A tryptophan on one of the target's helices stood out in this site, where several helices and their connecting loops faced an antibody Fv. The target was a bacterial Sel1 repeat family protein. All complexes were modelled, and every binding outcome was a prediction drawn from them, not a measurement.

Target sequence: MKLQEFKKLLSASQPPQDFPLPLQALWYEAKGDWHHAHHLAQSAGDKAGAWVHAYLHRKEGDLSNAAYWYSRAGQTPPQSPLATEWEDITQALLQQHT

Starting Fv: VH: EVQLVQSGAEVKKPGSSVKVSCKASGGTFRDYAFSWVRQAPGQGLEWMGGINLYAELTNYAQKFQGRVTITADESTSTAYMELSSLRSEDTAVYYCARLGYSSGGGGGSYFSWGQGTLVTVSS VL: NFMLTQPHSVSESPGKTVTISCTRSSGNIERNFVYWYQQRPGSAPTTVIYRNDKRPSGVPDRFSGSIDSSSNSASLTISGLKTEDEADYYCQSSDNGSLYLVFGGGTKLTVL

The prefixes H: and L: mark the binder's heavy and light chains, and unprefixed residues belong to the target. Numbering is sequential along each chain and follows no antibody scheme.

At the start, L:Phe33 lay against Trp34 and His35, and L:Arg51 paired with Glu60. CDR-H1 covered Pro81 through Ala83, while H:Tyr54 in CDR-H2 reached Glu29, Lys59 and Trp86.

Step 1 put threonine in place of L:Asn96 in CDR-L3, and the variant was predicted to bind far worse than the starting design. The asparagine had only grazed Asp33. The variant could not be placed reliably on the target, and so faint an original contact did not explain the loss. The starting design remained the running best.

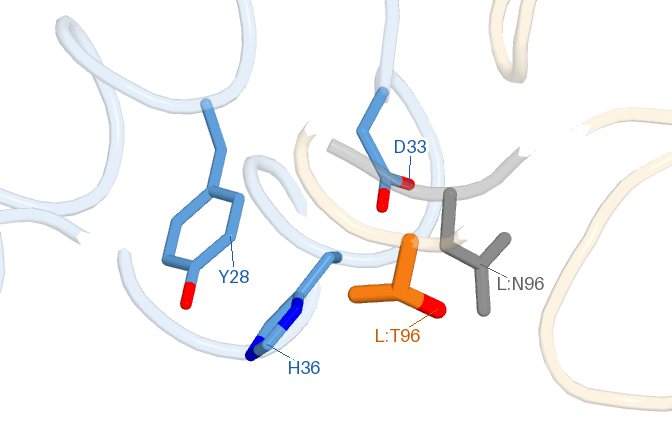
Threonine (orange) in place of L:Asn96 (gray), with target residues Tyr28, Asp33 and His36 in blue. Only one of the repeated predictions is pictured each time, with dashes for its possible hydrogen bonds; the text goes by what most predictions agree on, which may be fewer bonds.

Step 2 combined phenylalanine in place of H:Tyr54 with threonine in place of H:Ser103, and was computed as probably looser than the running best. The tyrosine had rested against Ala83 and Trp86 and hydrogen-bonded to Glu29 and Lys59, while the CDR-H3 serine hardly reached Lys59. No dependable pose emerged. Losing the tyrosine hydroxyl between two charged partners was a plausible cause, though the replacements were not separated. Neither was kept.

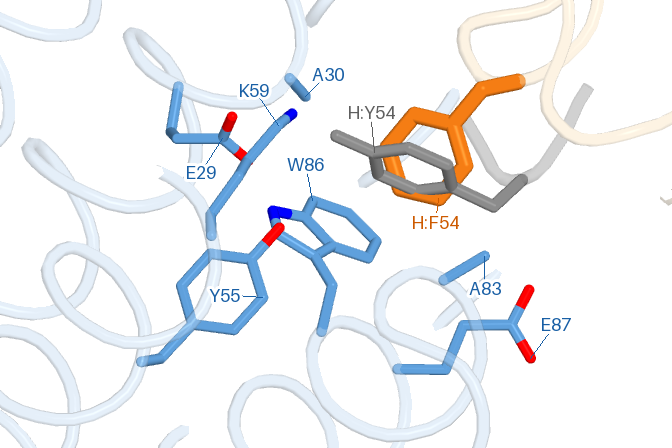
Phenylalanine in place of H:Tyr54, among target residues including Glu29, Lys59, Ala83 and Trp86.

In step 3, with isoleucine in place of H:Thr28 in CDR-H1, predicted affinity moved upward. Both side chains leaned on Pro81, but the larger, wholly nonpolar isoleucine presumably made a better partner for the proline ring. Elsewhere, L:Arg51 gained packing against Trp34. This became the running best.

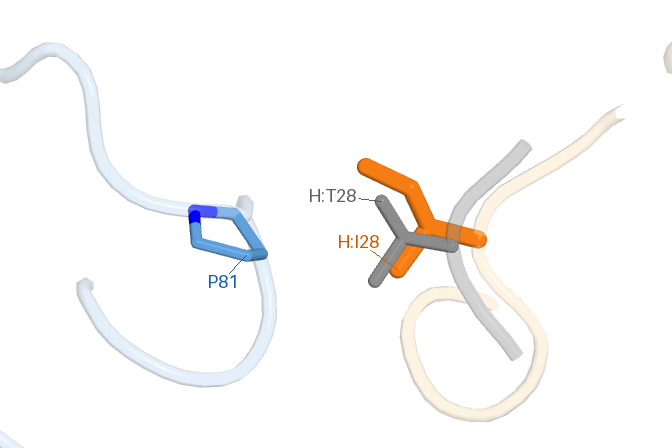
Isoleucine in place of H:Thr28, beside target Pro81.

Step 4 introduced proline in place of H:Asp31 and tyrosine in place of L:Arg51, and the variant was expected to bind much worse. The CDR-H1 aspartate had hydrogen-bonded to the backbone of Leu82 and Ala83, and the CDR-L2 arginine had lain against Trp34 while forming a salt bridge with Glu60. Proline lacks a polar side chain and tyrosine lacks the charge, so either could have done the damage. The variant had no convincing pose and was dropped.

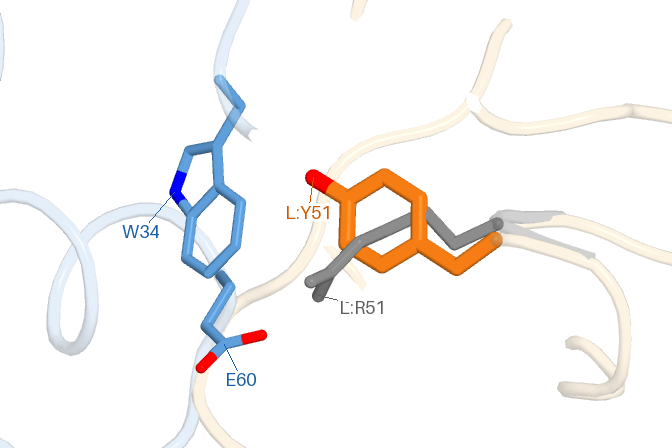
Tyrosine in place of L:Arg51, laid onto the earlier design's pose near target Trp34 and Glu60.

Step 5, serine in place of L:Arg31 in CDR-L1, was flagged by the prediction as probably far looser. In the running best, the arginine only brushed Asp33, His35 and His36, although it had formed a salt bridge with Asp33 at the start. A long, positive side chain may have mattered near that aspartate, but the serine variant gave no trustworthy pose to check. The arginine stayed.

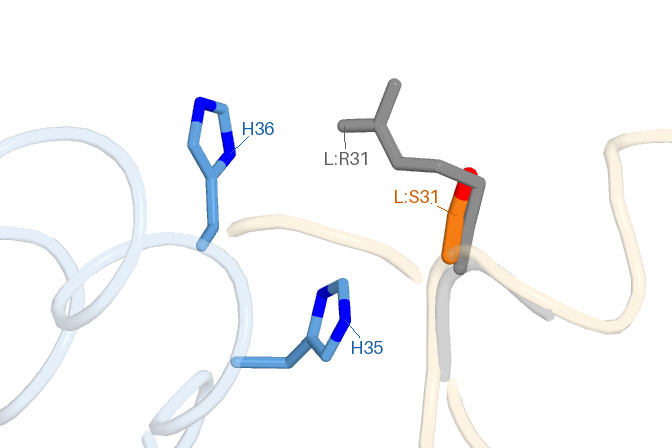
Serine in place of L:Arg31, with target His35 and His36.

In step 6, under leucine in place of H:Tyr101 and threonine in place of L:Leu99, modelled affinity fell sharply. The CDR-H3 tyrosine had no consistent contact, whereas the CDR-L3 leucine had packed against Lys31 and shared a backbone hydrogen bond with it. A shorter threonine might have covered the lysine's hydrocarbon stem less well, but the pose was uncertain and neither replacement was isolated. Both were discarded.

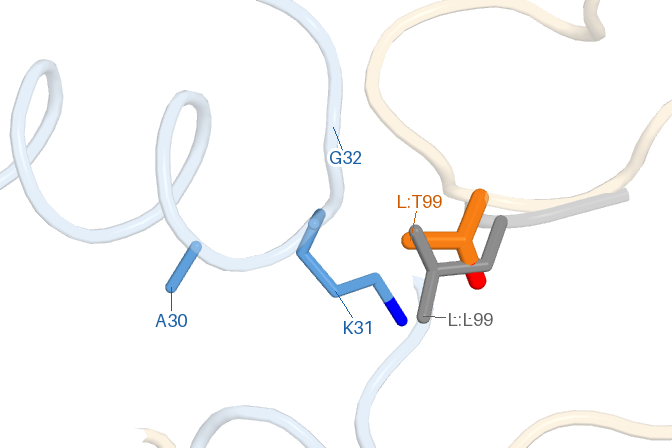
Threonine in place of L:Leu99, overlaid on the earlier design's pose with target Ala30, Lys31 and Gly32.

Step 7 put tryptophan in place of both H:Ala55 and H:Ser103, and the variant was predicted to bind far worse. The CDR-H2 alanine had sat just within reach of Lys7, Leu10 and Ala30, and the serine had no lasting partner. A bulky indole could have crowded the neighbouring CDR-H2 contacts, though no reliable complex was available to show this. The running best was unchanged.

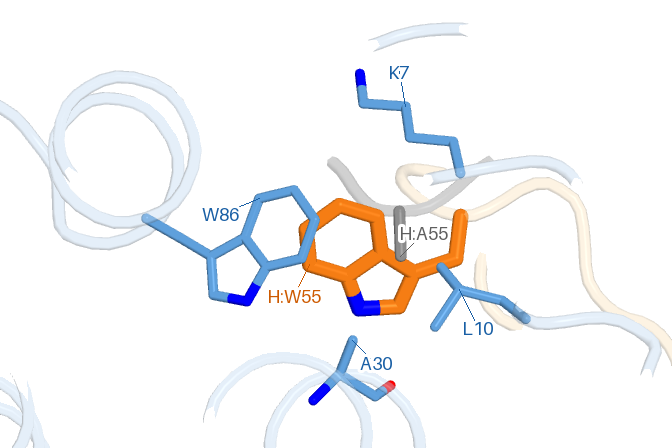
Tryptophan in place of H:Ala55, with target Lys7, Leu10, Ala30 and Trp86.

Step 8 paired aspartate in place of H:Tyr101 with alanine in place of H:Ser109, and was computed as probably tighter than the running best. Neither original CDR-H3 residue had held a stable contact. The aspartate now settled against Trp34, while the alanine still had no regular partner. That pointed toward the aspartate without excluding an effect of alanine on loop shape. Both were carried forward.

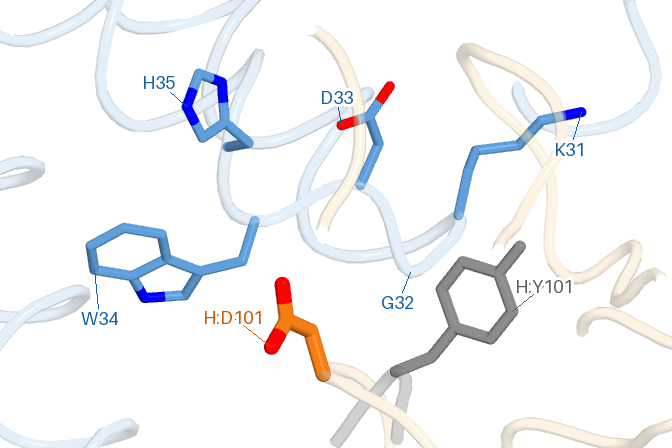
Aspartate in place of H:Tyr101, facing the target stretch from Lys31 to His35.

In step 9, with arginine in place of H:Tyr32 and valine in place of H:Gly105, expected affinity dropped steeply. The CDR-H1 tyrosine had no persistent contact at this stage, and the CDR-H3 glycine merely skimmed Lys59 and Glu60. These contacts explained little, and the variant's placement was unresolved. Added positive charge near Lys59 or a less flexible loop were possible causes. The pair was set aside.

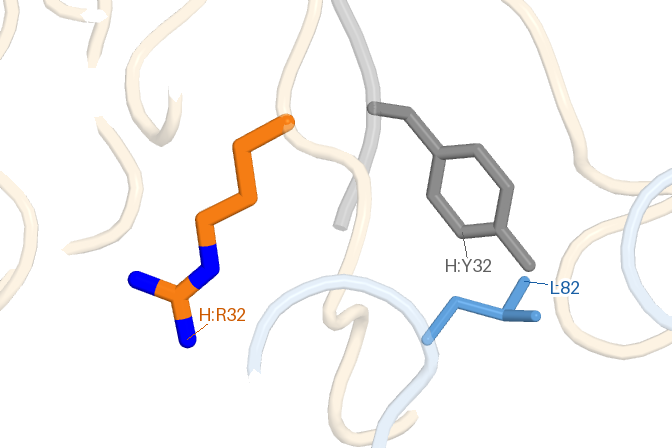
Arginine in place of H:Tyr32, superimposed on the earlier design's pose near target Leu82.

Step 10 returned to threonine in place of L:Asn96, and the variant was predicted to bind better. Where asparagine had grazed Asp33, threonine packed against His36, perhaps helped by its methyl group. The same replacement had fared very badly in step 1, before H:Ile28, H:Asp101 and H:Ala109 were present, so its value apparently depended on the rest of the binder. It joined the running best.

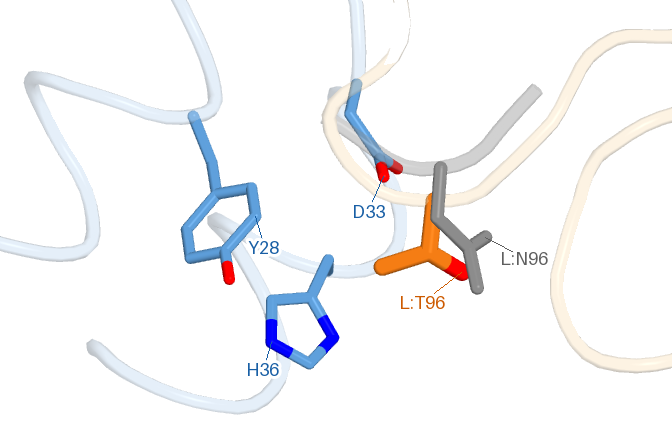
Threonine in place of L:Asn96, with target Tyr28, Asp33 and His36.

Step 11, tyrosine in place of H:Asp101, was modelled as probably looser than the running best. The aspartate by now touched Gly32 and Trp34 only lightly. The restored tyrosine lay against Lys59 and Glu60, but packing was lost between H:Tyr32 and Leu82 and between L:Arg51 and Glu60. The large ring seemed to gain contacts at its neighbours' expense. This lone reversal supported a contribution from the aspartate in step 8, and the aspartate was retained.

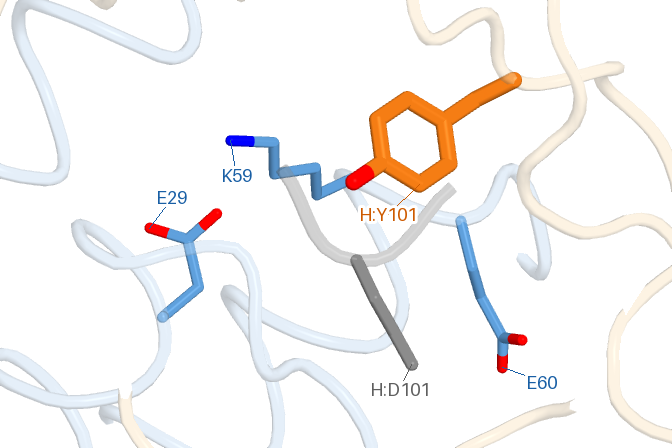
Tyrosine in place of H:Asp101, with the old binder laid onto the new pose near target Glu29, Lys59 and Glu60.

In step 12, under arginine in place of H:Leu99 and lysine in place of L:Arg31, computed affinity rose. Neither leucine nor arginine at the CDR-H3 position engaged the target consistently. In CDR-L1, a glancing contact with His35 became a hydrogen bond from the backbone of L:Lys31. Unlike the earlier serine, lysine preserved length and charge, and it may have let the loop sit more favourably. Credit could not be divided, and both replacements were kept.

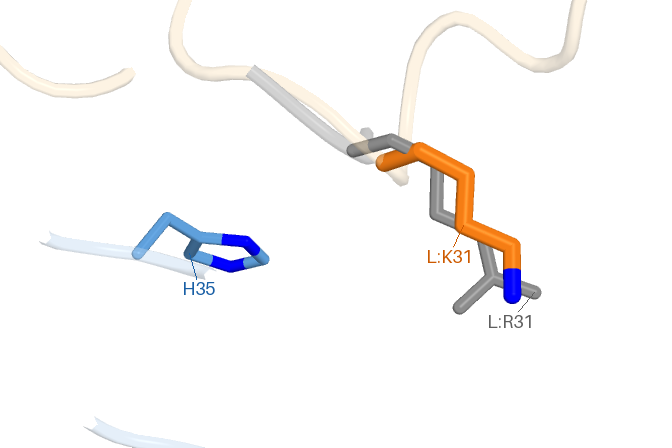
Lysine in place of L:Arg31, beside target His35.

Step 13 brought asparagine in place of H:Gly105 and lysine in place of H:Gly106, and this CDR-H3 variant was expected to bind better. The asparagine, like the glycine before it, scarcely met Gly61. The lysine exchanged a marginal contact with Glu60 for packing and a salt bridge with Asp62. Reaching that acidic loop residue was the likelier source of the gain, although lysine was not tested alone. Both entered the running best.

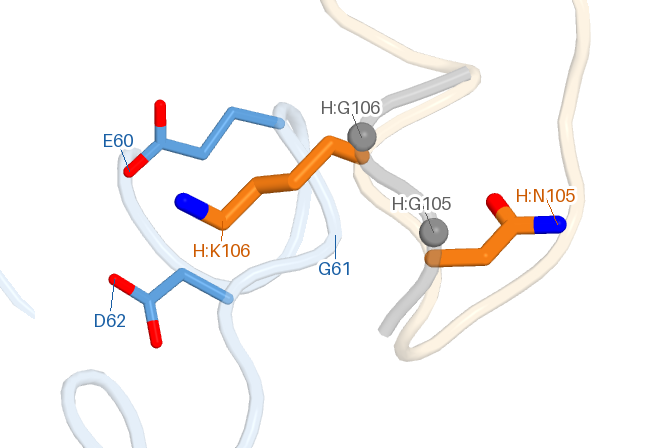
Asparagine in place of H:Gly105 and lysine in place of H:Gly106, with target Glu60, Gly61 and Asp62.

Step 14, histidine in place of H:Arg30 and aspartate in place of H:Tyr32, came out of the prediction as probably much looser. Histidine kept the packing against Ala83 but lost the salt bridge with Glu87. The tyrosine had by now been lying against Lys59 and Leu82 and hydrogen-bonding to the Lys59 backbone, whereas aspartate hardly reached Lys59. Hydrogen bonds from the backbones of H:Asp31 to Lys59 and H:Gly104 to Gly61 also vanished, as did the packing of H:Lys106 against Asp62. Shortening these CDR-H1 side chains appeared to unsettle CDR-H3 too, and a new contact between L:Thr96 and Tyr28 did not compensate. Neither replacement was kept.

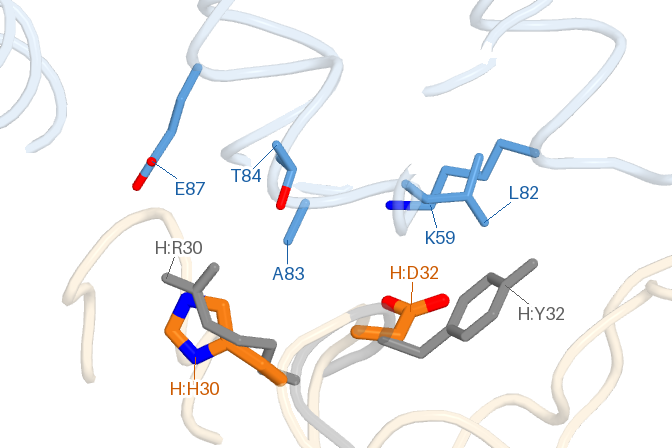
Histidine in place of H:Arg30 and aspartate in place of H:Tyr32, with target Lys59, Leu82, Ala83, Thr84 and Glu87.

In step 15, with tyrosine in place of L:Arg51 on its own, predicted affinity moved far downward. The arginine had packed against Trp34 and Glu60 and balanced the glutamate's charge. No credible pose was found with tyrosine, suggesting that an aromatic ring could not stand in for the salt bridge. This replacement might therefore have sufficed for the loss in step 4, though that did not clear the proline. The arginine remained.

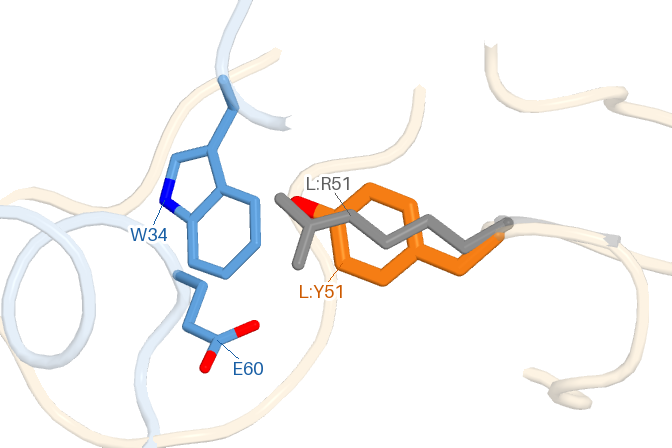
Tyrosine in place of L:Arg51, laid onto the earlier design's pose beside target Trp34 and Glu60.

The overall best was the design from step 13, predicted to bind far better than the start and with a confidently modelled interface. It carried H:Ile28, H:Arg99, H:Asp101, H:Asn105, H:Lys106, H:Ala109, L:Lys31 and L:Thr96.

Final Fv: VH: EVQLVQSGAEVKKPGSSVKVSCKASGGIFRDYAFSWVRQAPGQGLEWMGGINLYAELTNYAQKFQGRVTITADESTSTAYMELSSLRSEDTAVYYCARRGDSSGNKGGAYFSWGQGTLVTVSS VL: NFMLTQPHSVSESPGKTVTISCTRSSGNIEKNFVYWYQQRPGSAPTTVIYRNDKRPSGVPDRFSGSIDSSSNSASLTISGLKTEDEADYYCQSSDTGSLYLVFGGGTKLTVL

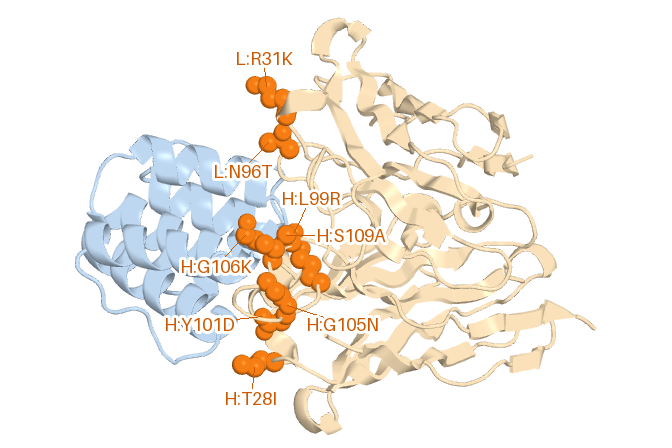
The whole final complex, with the target pale blue, the binder pale orange and the side chains that differ from the start as orange spheres.

The predictions favoured a binder that met this target's acidic residues with long, positive side chains: L:Arg51 at Glu60, the best supported case, H:Arg30 at Glu87 and H:Lys106 at Asp62. They also favoured nonpolar packing from H:Ile28 on Pro81, and tyrosines able both to pack and to hydrogen-bond around Lys59, at H:Tyr32 and H:Tyr54. H:Asp31 held the backbone of Leu82 and Ala83, and L:Leu99 covered Lys31. L:Phe33 on Trp34 and His35, H:Glu56 on Lys7 and H:Leu57 on Leu10 also carried the interface but were never varied.

At the margins, the preference was for compact H:Asp101 over tyrosine, a long basic residue such as L:Lys31 over serine, and L:Thr96 against His36, though only in the later background. The predictions argued against removing the salt bridges and, less certainly because those replacements came in pairs, against stripping hydrogen-bonding groups from CDR-H1 and CDR-H2 or putting tryptophan in place of H:Ala55 and H:Ser103.